# Substitutions in a minibinder against a Saccharopolyspora anti-anti-sigma factor

The target is an anti-anti-sigma factor from Saccharopolyspora, or possibly one domain of it. The binder is a 69-residue minibinder.

Target sequence: MPFAEFGRTEVPAPRTERSAEDLAPKAEKLSLRTTRPAPGVIVIEAAGILDMNSATQFAEAVRAHLTAATRTAVLDLSGLSFLSTDGVVVLMEAGHRALMRQANLVLVSQNRIVDRLLGILDITDRFTYASTADAAISAADATPALGEPVSRL

Starting binder sequence: SRKETLIQFLEHNNRKLGRVPRWRRFFPRVQRAIAGNASEEELARIVKEAVKLFFEIMTELSRRGESAN

The predicted pose of the binder on its target:
């Protein structure tokens, strides 16, 4: 008896409308955008699908932008349409990398897919959260990376 | 369900630790339990323990700067 009827949990969402586009376009790919809104602060916005096929792309972006000068890295996951358990592993790896560099990692989820999987895996408390990217950026301007306390806002 | 999600996690990610001896010795217990050699309660306990062990090993490898591949 198979213990899982679904097979893979990361099946991409099918397109319901036909278009003139090729039948193979991976509109579900991961799209990453990085900005530096303040000194020592990076924001990595992820949209689309974070799964086994895109995990390396995500990990490479974190490694490239999370440097010794980084105080806070904000991962904005609000735009994800799908998150696999493989994707969660790379989020954990990003958190560990931030810790090793004494940087704060902040997740902006605004996304029940993310929140649900972190809860199921019992790792919700492994991360720091902000309600929006703007809130995370504002808090980072007031908070040095694992260093000195700052005035409250 | 939570149990099914944990099983899917383990099926999709077990190879990430395929070269780690502690994981290689543990994971066959998970496979036997999934194959129906365990009660529903025992299966739930084993898969929870397996996911916990998985992340413990991943954390240790990351702290050392090592790849799990």
């Amino acid at each position: 008896m198979p213990f899982a009827e679904f097979g893979r949990t990361e099946v991409p969402a099918p397109r319901t409308e036909r278009s003139a586009e090729d039948l193979a376009p991976k509109a579900e790919k991961l799209s990453l955008r990085t900005t530096r809104p303040a000194p020592g602060v990076i924001v990595i916005e992820a949209a689309g699908i974070l799964d086994m096929n895109s995990a390396t792309q995500f990990a490479e972006a974190v490694r490239a932008h999370l440097t010794a000068a980084t105080r806070t890295a904000v991962l904005d996951l609000s735009g994800l349409s799908f998150l696999s358990t493989d994707g969660v592993v790379v989020l954990m790896e990003a958190g560990h990398r931030a810790l090793m560099r004494q940087a704060n990692l902040v997740l902006v989820s605004q996304n029940r897919i993310v929140d649900r999987l972190l809860g199921i895996l019992d790792i919700t408390d492994r991360f720091t959260y902000a309600s929006t990217a703007d809130a995370a950026i504002s808090a980072a301007d007031a908070t040095p990376a694992l260093g000195e306390p700052v005035s409250r806002l | 369900s939570r149990k099914e999600t944990l099983i899917q996690f383990l099926e999709h990610n077990n190879r990430k630790l395929g070269r780690v001896p502690r994981w290689r010795r543990f994971f066959p217990r998970v496979q036997r339990a999934i194959a129906g050699n365990a009660s529903e309660e025992e299966l739930a306990r084993i898969v929870k323990e397996a996911v916990k062990l998985f992340f413990e090993i991943m954390t240790e490898l990351s702290r050392r700067g090592e790849s799990a591949n």

The site is mostly helical. The target's helices supply nonpolar V88, V89, M92, M100, L117, I120, L121 and I123, along with polar or charged T85, D86, E93, H96 and R126, while its loops add M52 and D122. The binder faces this surface with helices 1 and 3.

All structures and binding effects described here are computed, and none is measured. Each mutant is built on and compared with the working design, the best sequence up to that point.

1. F9Y adds a hydroxyl to a helix 1 ring that rests against target T85, V89 and L121. The binder bearing F9Y is predicted to underperform the working design, and F9 stays. The mutant has no reliable pose, so its contacts are unknown. One plausible cost is placing a hydroxyl among mostly nonpolar neighbors, where it would shed water without finding a partner.

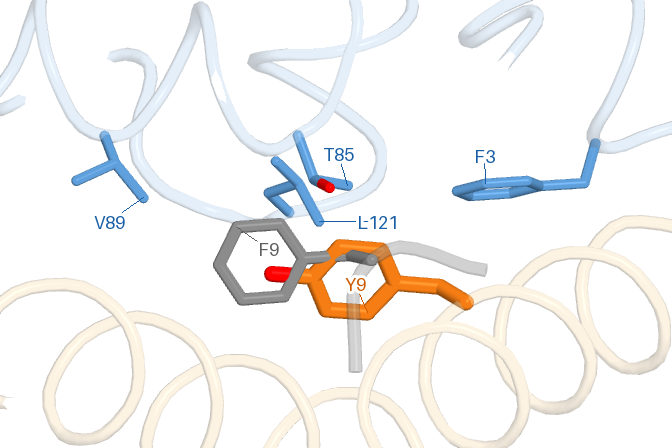
F9Y with target F3, T85, V89 and L121, showing the old side chain in gray, the new one in orange and target residues in blue. Only one of the repeated predictions is pictured each time, with dashes for its possible hydrogen bonds; some don't hold up in repeat predictions, and the text doesn't count them.

2. K16D reverses the charge of a helix 1 lysine that forms a salt bridge with target D86 and lies against V89. This mutant's predicted binding is weaker than that of the working design, and it is set aside. Its placement on the target is uncertain. An aspartate here would face the target's acidic D86, so repulsion is a likely cause.

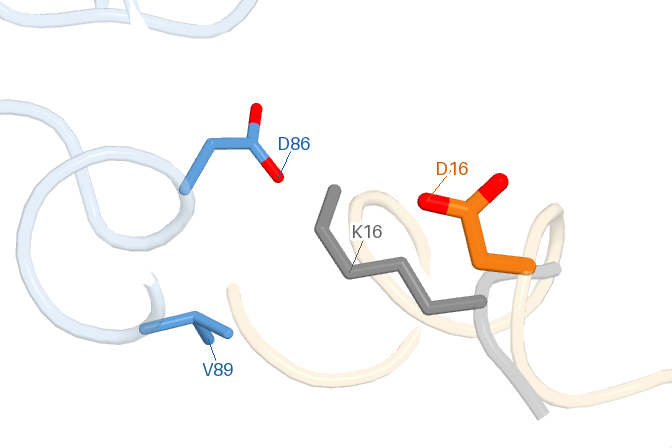
K16D laid onto the earlier design's pose, with target D86 and V89.

3. N13L replaces a helix 1 amide, hydrogen-bonded to target T85, with a nonpolar side chain of similar size. With N13L in place, computed binding is far stronger, and the mutant becomes the working design. L13 sits against target V89, and the pose shifts. Binder F9 now also reaches target M92, binder H12 meets target D86, and binder K16 forms a salt bridge with target E93. On helix 3, F55 loses its packing with target I123, as does S62 with target H96. Covering V89 with leucine is probably worth more than the old hydrogen bond, although the rearranged contacts may contribute too.

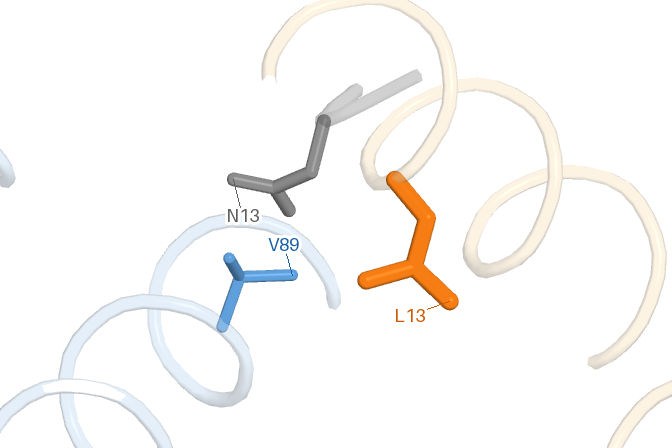
N13L beside target V89, with the old binder laid onto the new pose.

4. K52N puts a shorter, neutral side chain on helix 3, where the lysine only grazes target R126. The binder bearing K52N is predicted to perform like the working design, so K52 is retained. N52 hydrogen-bonds to R126 and binder L6 gains packing with target L121, but binder V51 loses its contact with R126. These changes may roughly cancel.

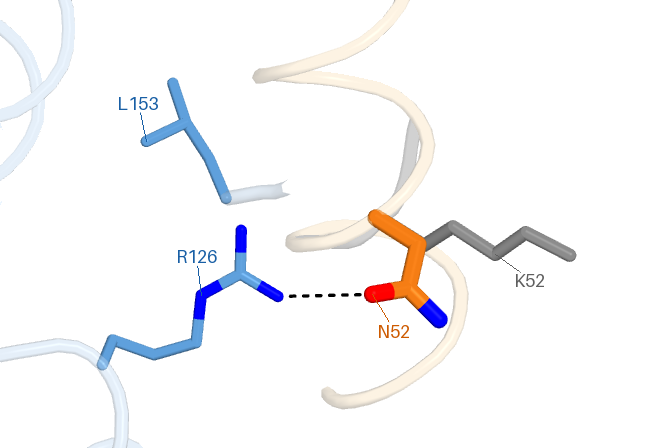
K52N with target R126 and L153.

5. T59S removes a methyl group from a helix 3 threonine that hydrogen-bonds to target H96 through both backbone and side chain. Modelled binding for this mutant is on par with the working design, which keeps T59. S59 makes only faint contact with H96, while binder S62 picks up a hydrogen bond to it. The neighboring serine may be compensating for what position 59 gives up.

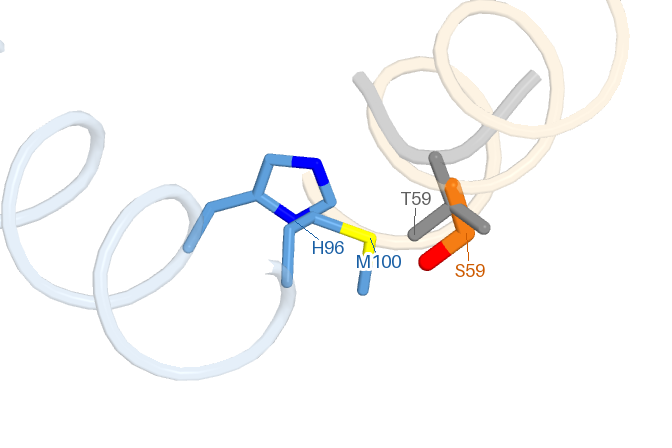
T59S with target H96 and M100.

6. L6N introduces an amide in place of the helix 1 leucine that leans on target I120. With L6N in place, binding is predicted to be weaker, and L6 stays. N6 only skims target I120 and L121, although binder R2 gains a hydrogen bond to the I120 backbone. The likely cost is the loss of nonpolar cover over these aliphatic side chains, which the new bond does not appear to repay.

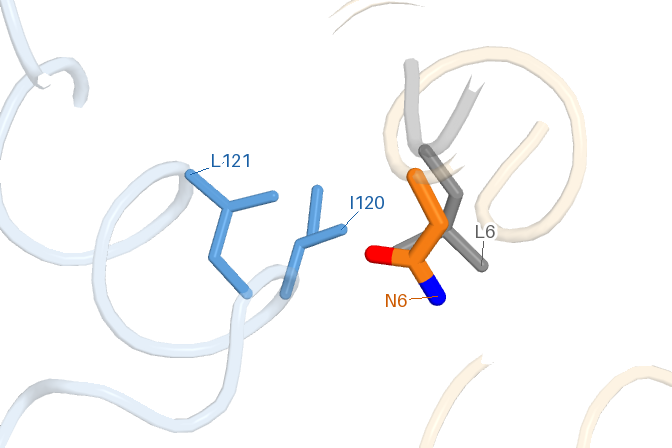
L6N with target I120 and L121.

7. K16V removes the charge from the helix 1 lysine, which in the current pose lies along target V89 and pairs with E93. The mutant's computed binding is level with that of the working design, and the substitution is not kept. V16 scarcely reaches either residue, and binder S62 gains a hydrogen bond to target H96. The salt bridge thus seems dispensable. This suggests that K16D suffers more from adding a negative charge than from losing a positive one, though the two mutants have different backgrounds.

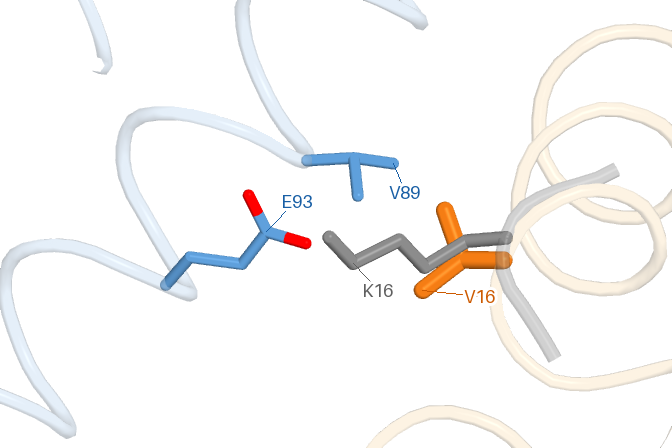
K16V with target V89 and E93.

8. K16R exchanges the same lysine, in contact with target V89 and E93, for another long, basic residue. The binder bearing K16R is expected to match the working design, which stays unchanged. R16 preserves both the packing and the salt bridge, so the guanidinium group apparently offers nothing here beyond what lysine provides.

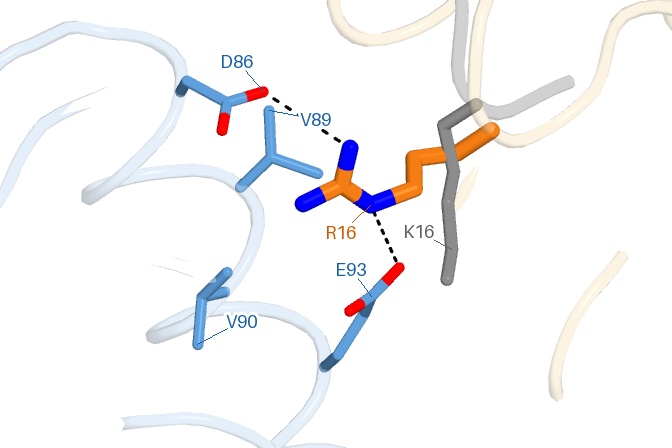
K16R with target D86, V89, V90 and E93.

9. K48R alters a helix 3 lysine that is only marginally in contact with target D122. With K48R in place, predicted binding is about the same, and K48 is retained. R48 forms salt bridges with target D122 and D125. Such pairs at the rim of an interface compete with water and restrict a flexible side chain, which may be why they bring no clear gain.

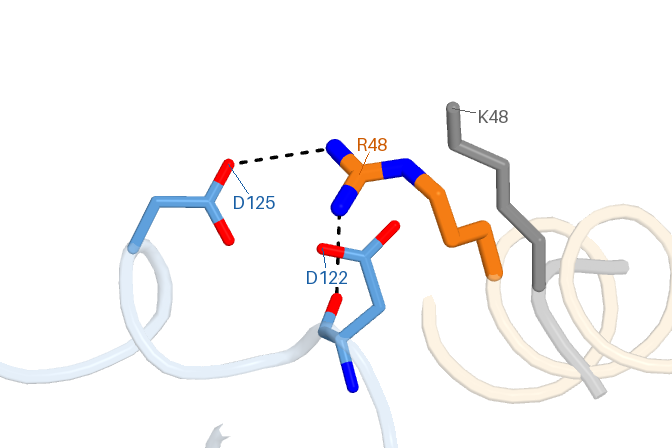
K48R with target D122 and D125.

10. V47N makes a helix 3 position polar where the valine just brushes target L121. This mutant's modelled binding is comparable to that of the working design, and it is not carried forward. N47 hydrogen-bonds to the backbone of target L121, and binder R2 to that of target I120. The new bonds may simply replace ones these groups would otherwise make with water.

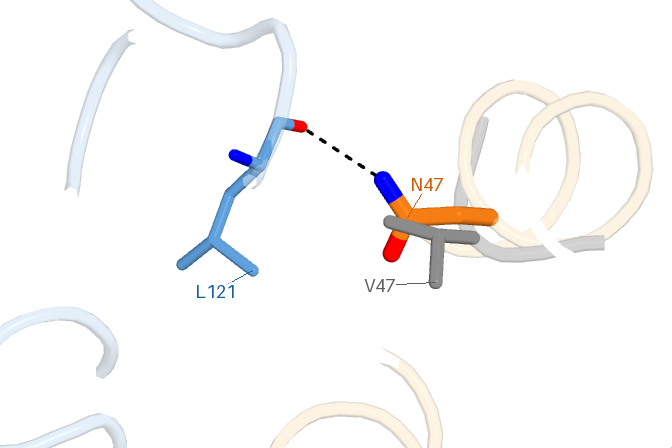
V47N with target L121.

11. F9R places a charged side chain on helix 1, where the phenylalanine now contacts target T85, V89, M92 and L121. The binder bearing F9R is predicted to fall far short of the working design and is dropped. No dependable pose is available for it. Arginine probably both forfeits the ring's fit and brings a charge into a largely hydrophobic patch.

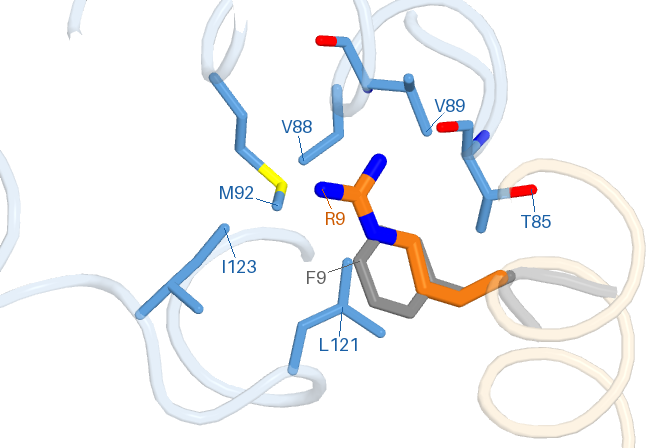
F9R laid onto the earlier design's pose, with target T85, V88, V89, M92, L121 and I123.

12. F9H substitutes a smaller, polar ring for the same phenylalanine amid target T85, V89, M92 and L121. Computed binding for this mutant is far weaker than for the working design, so F9 stays. Its contacts cannot be assigned with confidence. Taken with tyrosine and arginine, histidine suggests that a flat group is not enough and that this position needs to be nonpolar.

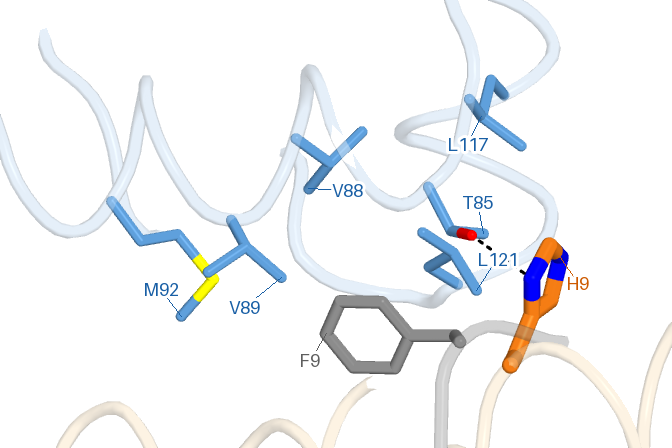
F9H with target T85, V88, V89, M92, L117 and L121.

13. K52I puts a branched hydrocarbon at the helix 3 position where lysine lightly touches target R126. With K52I in place, binding is expected to be about the same, and the working design stands. I52 has equally little contact with R126. Since lysine, asparagine and isoleucine fare alike, position 52 probably contributes little to the interface.

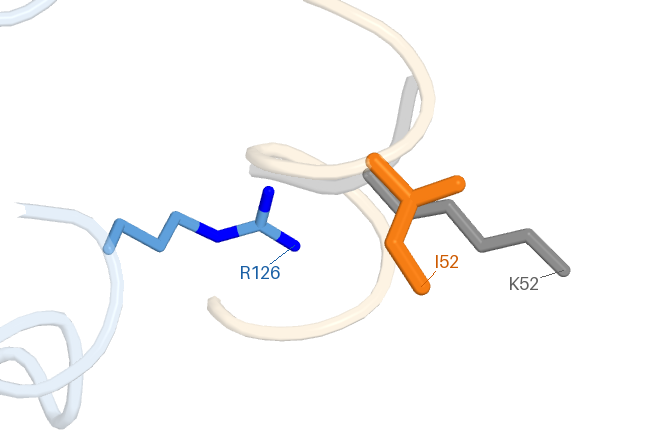
K52I with target R126.

14. R15Y swaps in an aromatic ring for a helix 1 arginine in glancing contact with target D86. The binder bearing R15Y is predicted to do about as well as the working design, which keeps R15. Y15 makes only a slight contact, with target V11. Neither side chain is closely engaged in this background, which may explain the indifference.

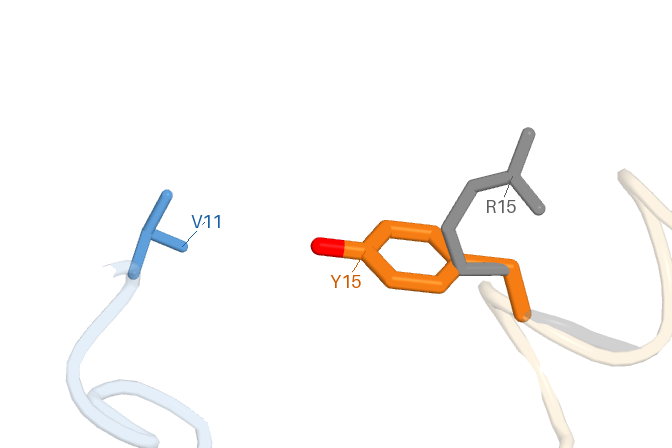
R15Y near target V11, with the old binder laid onto the new pose.

15. H12A trims to a methyl group the helix 1 histidine that lies against target D86 and V89. This mutant's predicted binding is stronger, and it becomes the working design. A12 nestles against target T85 and D86. Elsewhere on the binder, R2 hydrogen-bonds to the backbone of target I120, the Q8 backbone bonds to target T85, and R15 meets target M52. The smaller residue may let helix 1 settle more closely, and alanine's preference for helices could also help.

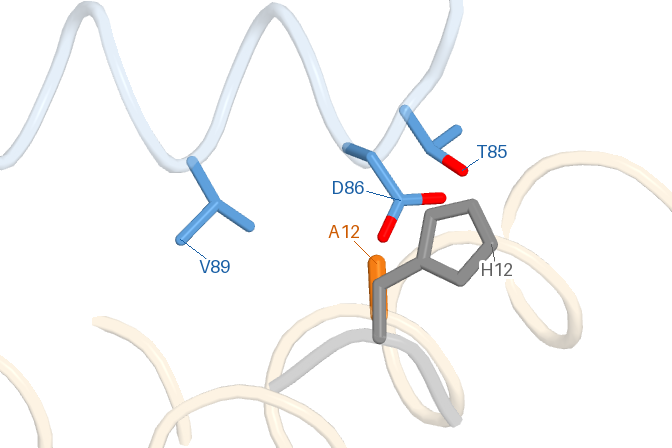
H12A with target T85, D86 and V89.

16. S62A removes the hydroxyl from a helix 3 serine that now rests on target M100. With S62A in place, modelled binding is about the same as for the working design, and S62 is retained. A62 keeps the contact with M100, which suggests that the hydroxyl is not needed for it.

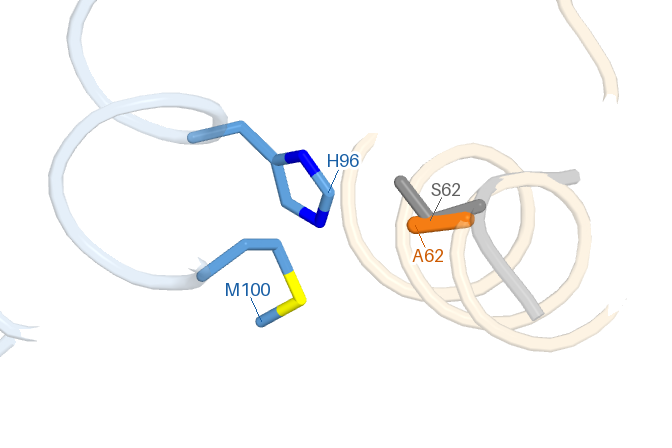
S62A with target H96 and M100.

The best design overall is H12A/N13L. It is predicted to bind far more strongly than the starting sequence, and its interface is modelled with confidence.

Final binder sequence: SRKETLIQFLEALNRKLGRVPRWRRFFPRVQRAIAGNASEEELARIVKEAVKLFFEIMTELSRRGESAN

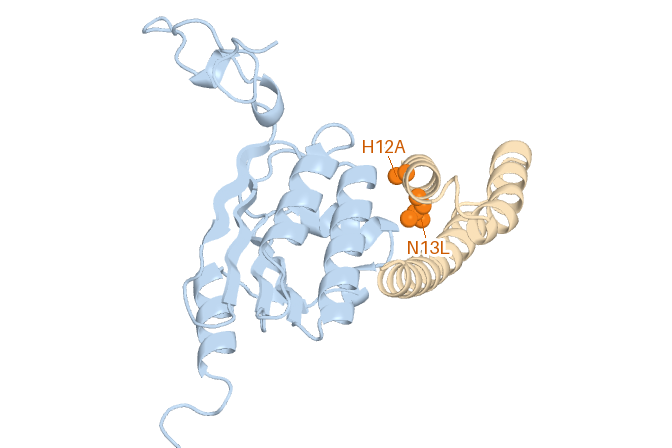
The whole final complex, with the target in pale blue, the binder in pale orange and the side chains changed by H12A/N13L as orange spheres.

Against this target, the predictions favor a closely fitting, nonpolar face on binder helix 1. At its center, F9 contacts target T85, V88, V89, M92 and L121. Leucine is preferred to asparagine on both sides of it, at position 13 against target V89 and at position 6 near target I120 and L121. At position 12, alanine suits the space by target T85 and D86 better than histidine. Binder R15 and K16 pair with target D86 and E93 respectively, although position 16 also accepts arginine or valine in the background tested.

Helix 3 supplies the other side of the modelled interface. Its nonpolar V51, F54, F55 and M58 together cover target M92, E93, H96, I123 and R126, but none is varied, so their importance is inferred from contacts alone. The small binder residues T59 and S62 meet target H96 and M100, and each tolerates a conservative change.

The predictions argue against polar or charged groups at binder positions 6, 9 and 13, and against an acidic residue at 16. Extra hydrogen bonds or salt bridges from positions 47, 48 and 52 leave computed binding about where it is, so the favored priority is to cover the target's hydrophobic patch around V89, M92 and L121.